# Side-chain substitutions in a minibinder against a DUF493 domain-containing protein

The site on this DUF493 domain-containing protein, from unclassified Bacteroidota, posed a mixed chemical problem. Nonpolar side chains on its strands and a helix lay beside charged residues and polar loops, so a binder had to cover the former while offering partners to the latter. All structures and outcomes described here were computed, not measured.

Target sequence: MKIQKSTNGHPKKFDYPTQGELQFPVTYELKVVFDAHSDDTEIKNRLEAIFKQLQISHAFSGIKTSSKGSYRSYSYQVSIVDKTTMENLYTELKSVPGLKTAL

Starting 88-residue minibinder: MSAEERIAALEGQLEEIAPQGYDFGYAEKLIEEARRDSRAAFAALYRKELIVRYVLGEEELEKARRFFRILREILFIIYEQREREAAQ

Modelled complex:
Amino acid sequence: MKIQKSTNGHPKKFDYPTQGELQFPVTYELKVVFDAHSDDTEIKNRLEAIFKQLQISHAFSGIKTSSKGSYRSYSYQVSIVDKTTMENLYTELKSVPGLKTAL
Amino acid sequence: MSAEERIAALEGQLEEIAPQGYDFGYAEKLIEEARRDSRAAFAALYRKELIVRYVLGEEELEKARRFFRILREILFIIYEQREREAAQ
């Protein structure tokens, strides 16, 4: 069941993709989540080393602690040039100890 | 029920999901954007949905789908409010 189904001029306008593949290059905010007791400097160094290894343009944009204090997110603006680079990025991220998710 | 009450209830559902590894701050930023520019907010949400399909495993993807479904509903409520105000 689709609860977001369009009705009478529904705001999902045709001027953005509704079906299809992601268009590269893409710039977006990558948010990576770890347990809150993690070392911020170590995590940032590890993430930025991955970005540099993959030649991904990046800019740190912040750290945020979850409302219950259990998790910490590290945010970067990233520019990904092609599908292969994006796949490699998330493969490398999955190997990082303590990473809970990337969104 | 009022739009505000509907949004608050849906935000509660997002919080229930968020402790499982989603950063609720993303939702806050997107909702704030929707109050300024609904079109930009929907486009940003759709782009994120495409990105996550590339990279998440099935379990994580199911959580993401629930999160985006709820967030999209909030954006629709905000869109409807703005349409009514514009029609005055």
């Amino acid at each position: 069941m689709k609860i977001q189904k369009s009705t009478n001029g529904h705001p999902k306008k045709f001027d953005y993709p509704t079906q299809g593949e992601l268009q590269f290059p893409v710039t977006y905010e990558l948010k990576v989540v770890f347990d809150a007791h993690s070392d911020d400097t170590e995590i940032k160094n590890r993430l930025e080393a991955i970005f540099k290894q993959l030649q991904i343009s990046h800019a740190f944009s912040g750290i945020k602690t979850s409302s219950k204090g259990s998790y910490r997110s590290y945010s970067y603006q990233v520019s990904i040039v092609d599908k292969t680079t994006m796949e490699n990025l998330y493969t490398e991220l999955k190997s990082v100890p303590g990473l809970k998710t990337a969104l | 029920m009022s739009a505000e009450e509907r949004i608050a209830a849906l935000e509660g559902q997002l919080e229930e999901i968020a402790p499982q590894g989603y950063d609720f701050g993303y939702a806050e930023k997107l909702i704030e954007e929707a109050r300024r520019d609904s079109r930009a907010a929907f486009a940003a949400l759709y782009r994120k949905e495409l990105i996550v399909r590339y990279v998440l495993g099935e379990e994580e993807l199911e959580k993401a789908r629930r999160f985006f479904r709820i967030l999209r509903e909030i954006l629709f409520i905000i869109y409807e409010q703005r349409e009514r105000e514009a029609a005055q």

In the starting complex, binder helix 3 laid Leu50, Ile51, Tyr54 and Val55 across a patch that included target Leu22, Tyr28, Met86 and Tyr90. Binder Asp23, Glu28 and Lys29 formed salt bridges, and helix 4 met the target's N-terminal segment. Each candidate was made from, and compared with, the best design so far, called the incumbent.

## Arg39→His and Phe76→Tyr

Scoring placed the candidate with Arg39→His and Phe76→Tyr about level with the incumbent, which was retained. In helix 3, Arg39 had grazed target Lys13 and Asp15, whereas histidine found no steady partner. In helix 4, Phe76 had rested against target Gln4, His10 and Pro11; tyrosine met His10 and Lys12, apparently an even exchange.

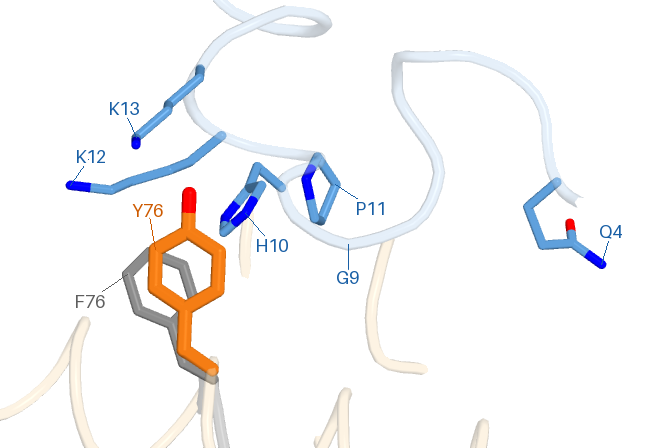
Phe76→Tyr is shown with the old side chain gray, the new one orange and target residues, including Gln4, His10, Pro11 and Lys12, blue. The close-ups each come from a single predicted structure, whose polar contacts are dashed; the description keeps to bonds found in a majority of the models.

## Tyr46→His and Lys48→Arg

In the modelled complex, the variant with Tyr46→His and Lys48→Arg bound about as favorably as the incumbent and was not kept. Both positions lay in helix 3. The smaller histidine retained target Thr18 but lost Tyr16. Arginine preserved the lysine's hydrogen bond to the backbone of target Glu29 but gave up Leu103. The binder shifted, and a new bond from its Arg47 to the backbone of target Thr27 may have compensated.

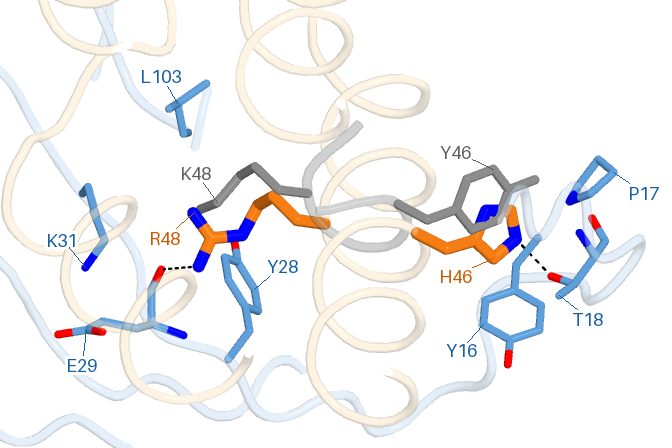
Tyr46→His and Lys48→Arg are shown with target Tyr16, Thr18, Glu29 and Leu103.

## Gly25→Glu

Predicted binding of the Gly25→Glu candidate was on par with that of the incumbent, which stayed. This loop glycine had only brushed target Lys64, while glutamate formed a salt bridge with target Lys31 in a shifted pose. The cost of stripping water from the charges may have cancelled their attraction.

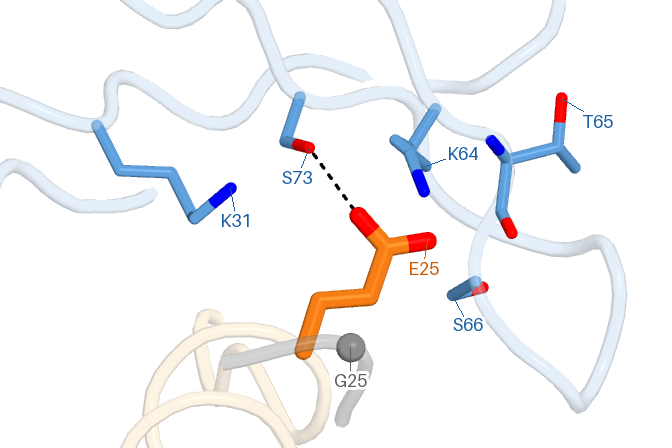
Gly25→Glu is shown with target Lys31, Lys64 and Ser73.

## Arg47→Thr and Val52→Ala

With Arg47→Thr and Val52→Ala, the binder was expected to bind the target far better, and this candidate became the incumbent. In helix 3, Arg47 had lain against target Val26, whereas threonine only skimmed Leu22, Val26 and Tyr28. Alanine kept the valine's contact with target Leu103. The pose changed, and binder Val55 gained target Met86. Smaller side chains may have let the helix settle against the nonpolar patch, although neither substitution was tested alone.

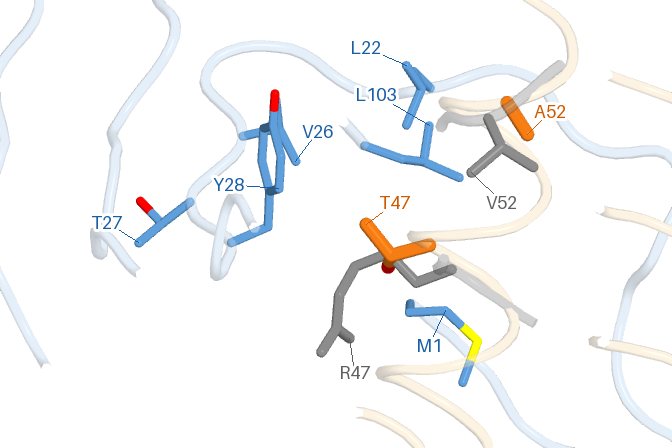
Arg47→Thr and Val52→Ala are shown with target Leu22, Val26, Tyr28 and Leu103.

## Tyr46→Arg and Phe76→Leu

Tyr46→Arg with Phe76→Leu was predicted to roughly preserve affinity, and the pair was not adopted. Tyr46 had covered target Tyr16, Pro17 and Thr18 and bonded to the backbone of Pro17 and Gly20. Arginine still met target Pro17 and bonded to the Gln19 backbone instead. Leucine scarcely reached target Phe14, where Phe76 had engaged both Pro11 and Phe14. Neither binder ring appeared essential.

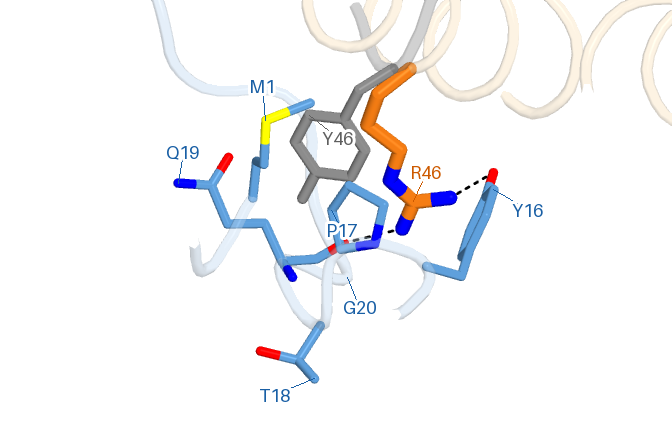
Tyr46→Arg is shown with the target loop from Tyr16 to Gly20.

## Arg39→Glu and Glu80→Phe

The candidate carrying Arg39→Glu and Glu80→Phe ranked alongside the incumbent in the predictions and did not replace it. Glutamate reached target Phe14 from a position that had lacked a steady contact. In helix 4, phenylalanine lay against target His10 and Pro11, where Glu80 had only grazed His10. Losses elsewhere, including the hydrogen bond from binder Glu15 to target Ser67, may have offset the added packing.

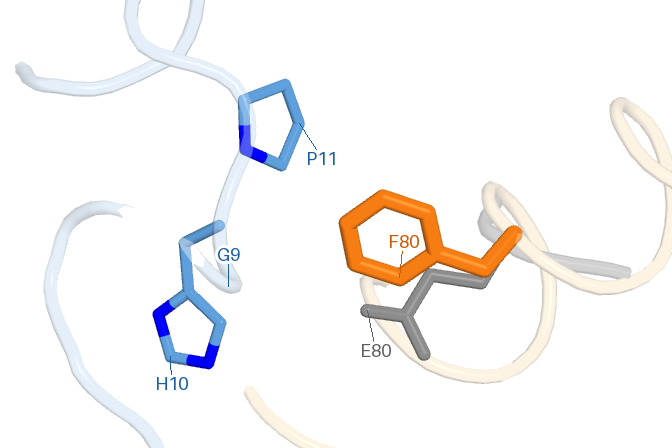
Glu80→Phe is shown with target Gly9, His10 and Pro11, with the old binder laid onto the new pose.

## Ile51→Trp

As modelled, the Ile51→Trp variant bound about as well as the incumbent, so isoleucine stayed. From helix 3 it had contacted target Leu22, Tyr28, Met86 and Tyr90. Tryptophan exchanged Leu22 for Ile80 and hydrogen-bonded to Tyr90. The patch seemed to accept the larger ring at a price: the binder moved and lost, among other contacts, the salt bridge from its Asp23 to target Lys31.

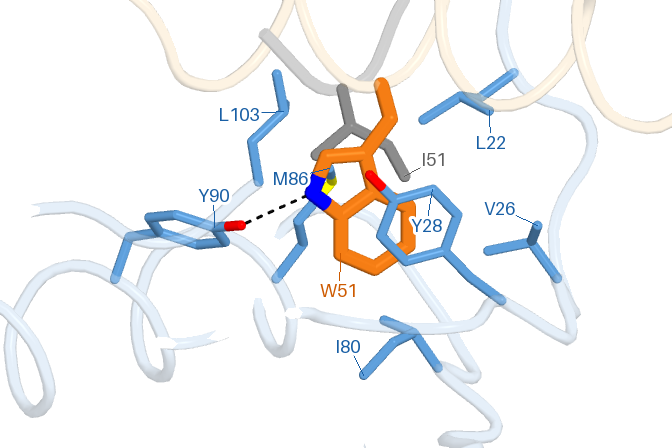
Ile51→Trp is shown with target Leu22, Tyr28, Ile80, Met86 and Tyr90.

## Lys48→Gln

Computed binding of the Lys48→Gln candidate was weaker than that of the incumbent, and lysine was retained. It had hydrogen-bonded to the backbone of target Glu29 and Leu103 and leaned on Leu103, whereas glutamine made only glancing contacts. Because arginine had been tolerated in an earlier pair, the position probably favored a long, positively charged donor able to reach backbone oxygens.

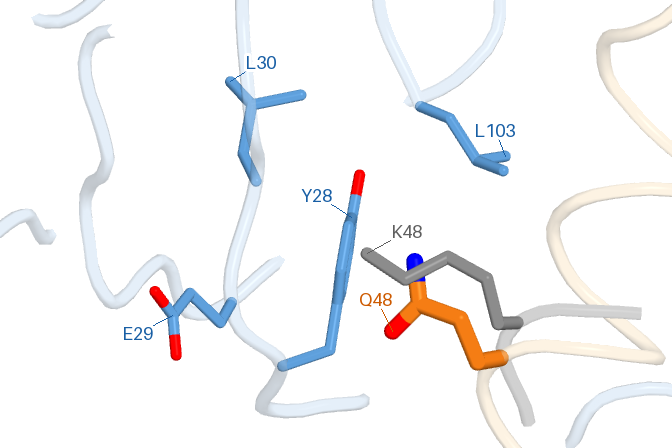
Lys48→Gln is shown with target Tyr28, Glu29 and Leu103.

## Pro19→Asp

Once Pro19→Asp was made, the binder was predicted to bind better, and it became the incumbent. In helix 1, proline had rested on target Tyr71. Aspartate instead hydrogen-bonded to target Ser66 and Ser67 and to the backbone of Ser67 and Lys68. A carboxylate can accept bonds from hydroxyls and backbone amides, which plausibly suited this loop. In the shifted pose, binder Glu15 also gained a salt bridge with target Lys64 and a bond to the Ser67 backbone.

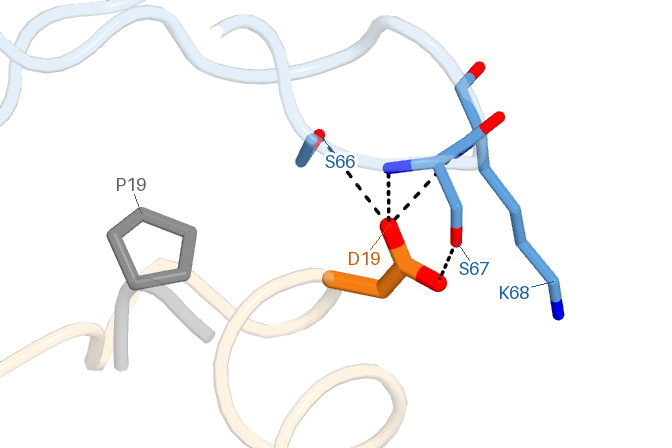
Pro19→Asp is shown with target Ser66, Ser67 and Lys68, with the old binder laid onto the new pose.

## Val55→Trp

Val55→Trp was predicted to reduce affinity sharply and was discarded. This helix 3 valine had fitted against target Met86 and Tyr90. Tryptophan left Met86 and spread over target Tyr90, Leu93, Lys94 and several C-terminal residues. The binder shifted, and its Glu15 and Asp19 lost their bonds to the backbone of target Ser67. Despite its many contacts, the bulky ring probably displaced the rest of the interface.

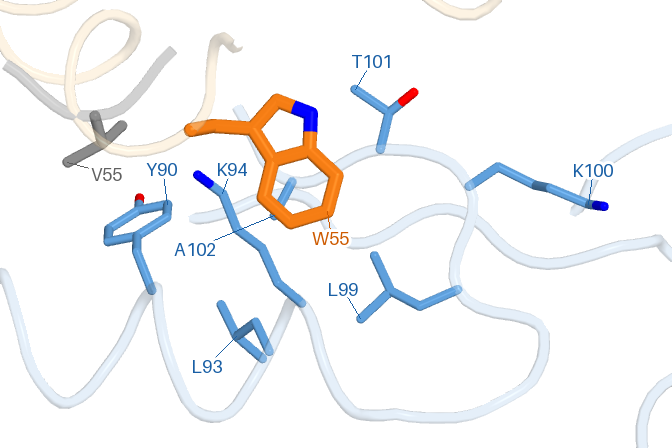
Val55→Trp is shown with target Tyr90, Leu93, Lys94, Leu99 and Thr101.

## Gln20→Val

Scoring put the Gln20→Val candidate below the incumbent, which was kept. In helix 1, glutamine had only brushed target Tyr71 and Lys100, and valine made no lasting contact. The pose moved, binder Glu15 lost target Lys64, and binder Glu15 and Asp19 both lost the target Ser67 backbone. A β-branched residue, less suited to a helix, may have disturbed these neighbors.

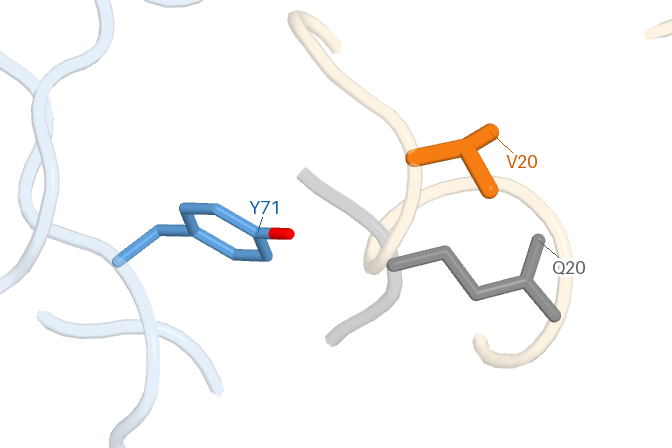
Gln20→Val is shown with target Tyr71.

## Gln20→Trp

In the computed complex, the Gln20→Trp variant bound less favorably than the incumbent and was dropped. Tryptophan replaced the glutamine's light contacts with packing against target Leu103, yet the same interactions of binder Glu15 and Asp19 disappeared. The shared result for two very different hydrophobic residues suggested that glutamine helped indirectly, by keeping helix 1 aligned with the target loop.

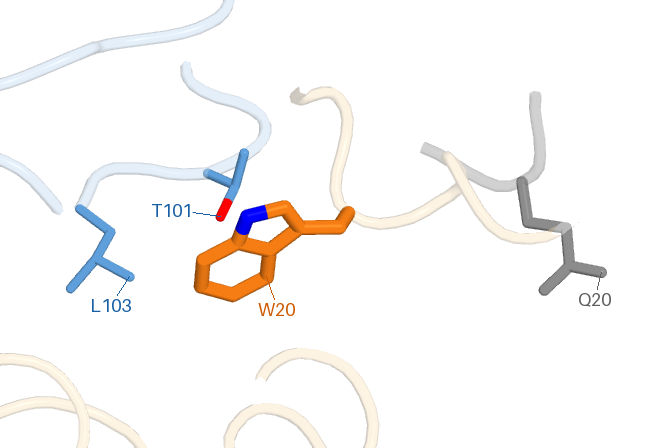
Gln20→Trp is shown with target Thr101 and Leu103, with the old binder laid onto the new pose.

## Arg53→Met

For Arg53→Met, predicted binding was comparable to that of the incumbent, which stood. This helix 3 arginine had donated a hydrogen bond to the backbone of target Gly20, while methionine held no steady contact. The bond may have been worth little, or balanced by gains such as binder Tyr54 meeting target Phe24.

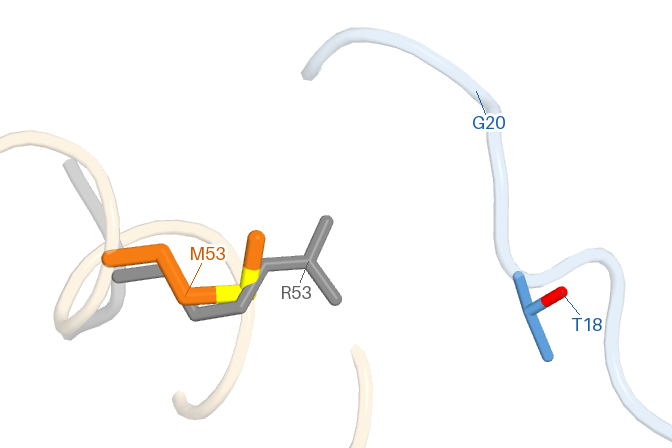
Arg53→Met is shown with target Thr18 and Gly20.

## Phe68→Trp

With Phe68→Trp, the binder was expected to bind worse, and phenylalanine was retained. Both rings reached from helix 4 to target Leu103, so the contacts did not explain the difference.

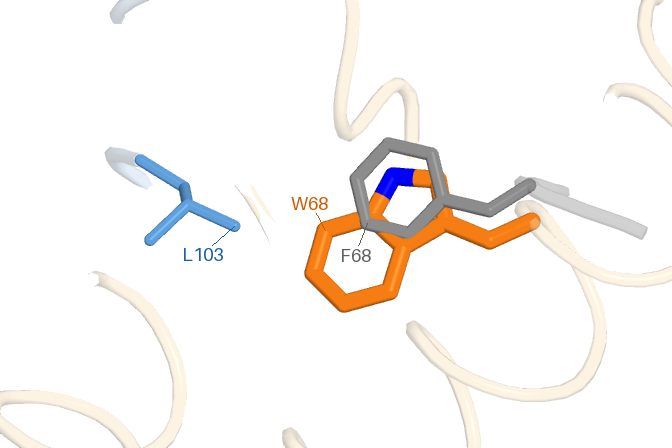
Phe68→Trp is shown with target Leu103.

## Tyr26→Gly and Phe42→Tyr

Tyr26→Gly with Phe42→Tyr was predicted to enhance affinity, and both passed into the new incumbent. The loop tyrosine had lain across target Glu29, Lys31 and Ser75, contacts that glycine largely gave up. In helix 3, Tyr42 kept target Phe14 and traded Tyr16 for His10 and Pro11. Binder Tyr22, Lys29 and Ser38 also gained packing. Clearing a ring from a charged surface, a better fit to the N-terminal segment, or both could have contributed; the pair did not separate these effects.

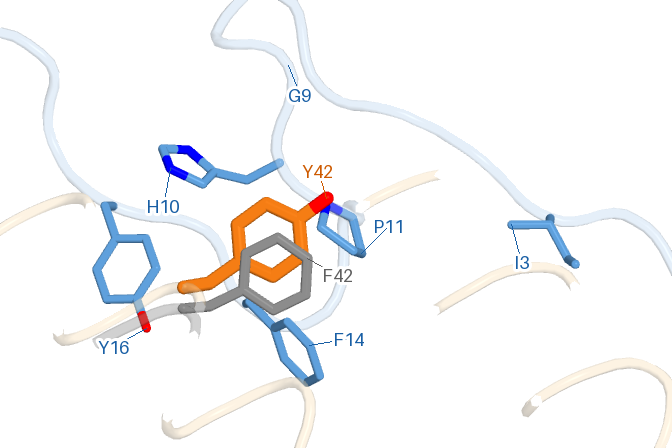
Phe42→Tyr is shown with target His10, Pro11, Phe14 and Tyr16.

## Arg39→Lys and Arg84→Met

The predictions placed Arg39→Lys with Arg84→Met roughly level with the incumbent, and neither was carried forward. Lysine kept target Phe14 but lost the arginine's bond to the Lys13 backbone. Near the end of helix 4, methionine gave up the contact of Arg84 with target Ile3. These interactions seemed to contribute little.

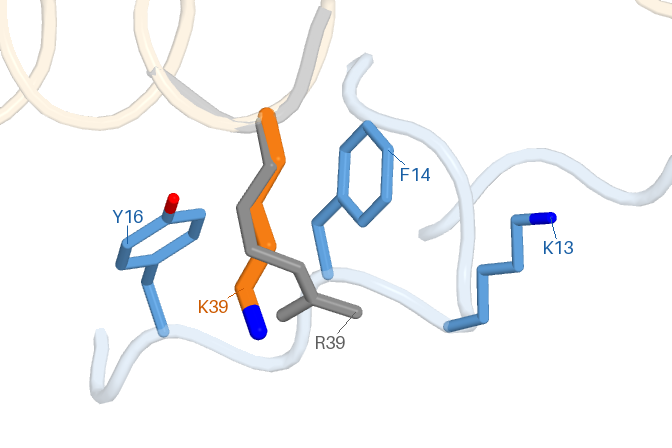
Arg39→Lys is shown with target Lys13, Phe14 and Tyr16.

## Phe76→Arg

The Phe76→Arg variant was modelled to bind about as favorably as the incumbent, which remained. Phenylalanine had contacted target Ile3, Lys5 and Pro11, whereas arginine had no stable partner. Binder Tyr42 also lost target His10 and Pro11, while binder Tyr46 gained target Thr18 and Gly20. Together with the earlier tyrosine and leucine variants, this suggested that the target's N-terminal segment could be held in several comparable ways.

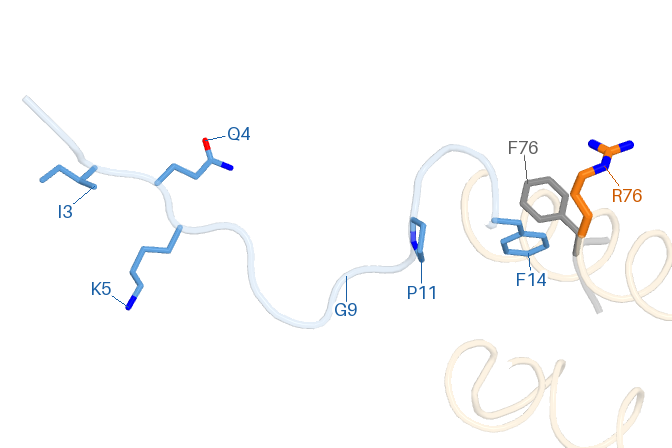
Phe76→Arg is shown with target Ile3, Lys5 and Pro11.

## The design with Pro19→Asp, Tyr26→Gly, Phe42→Tyr, Arg47→Thr and Val52→Ala

The best design overall carried these five substitutions. It ranked far above the start, and its interface was predicted with confidence.

Final sequence: MSAEERIAALEGQLEEIADQGYDFGGAEKLIEEARRDSRAAYAALYTKELIARYVLGEEELEKARRFFRILREILFIIYEQREREAAQ

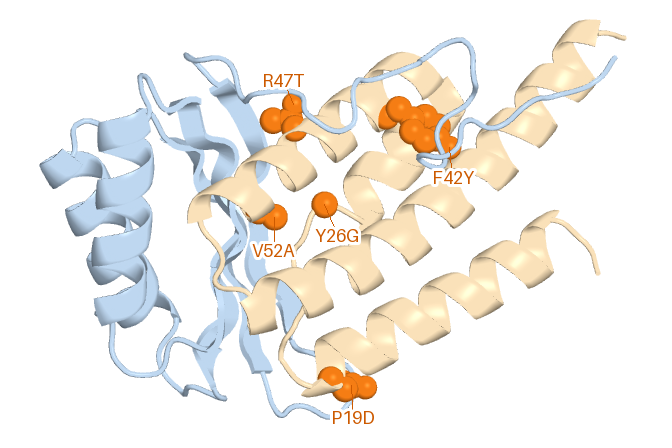
The final complex is shown with the target pale blue, the binder pale orange and the side chains that differ from the start as orange spheres.

## What the predictions favored at this site

The predictions favored a closely fitted helix 3, with binder Leu50, Ile51, Tyr54 and Val55 covering the patch formed by target Leu22, Tyr28, Met86 and Tyr90. Small side chains at binder positions 47 and 52 were favored as a pair, as was a long, cationic donor at 48 for the backbone of target Glu29 and Leu103.

Around this core, they favored a carboxylate at binder position 19 for the target loop from Ser66 to Lys68, with glutamine beside it at 20. Binder Glu15 and Asp23 met target lysines, and binder Lys29 paired with target Glu29. Glycine at binder position 26 and tyrosine at 42 were favored together. Binder positions 25, 39, 46, 53, 76, 80 and 84 tolerated the replacements tried, many of them only in pairs.

The changes to avoid in the binder were tryptophan at 55 above all, followed by tryptophan at 68, valine or tryptophan at 20, and glutamine at 48. Tryptophan at 51 was accommodated without benefit. Added bulk often made new local contacts while costing polar ones elsewhere, and such exchanges did not improve predicted binding.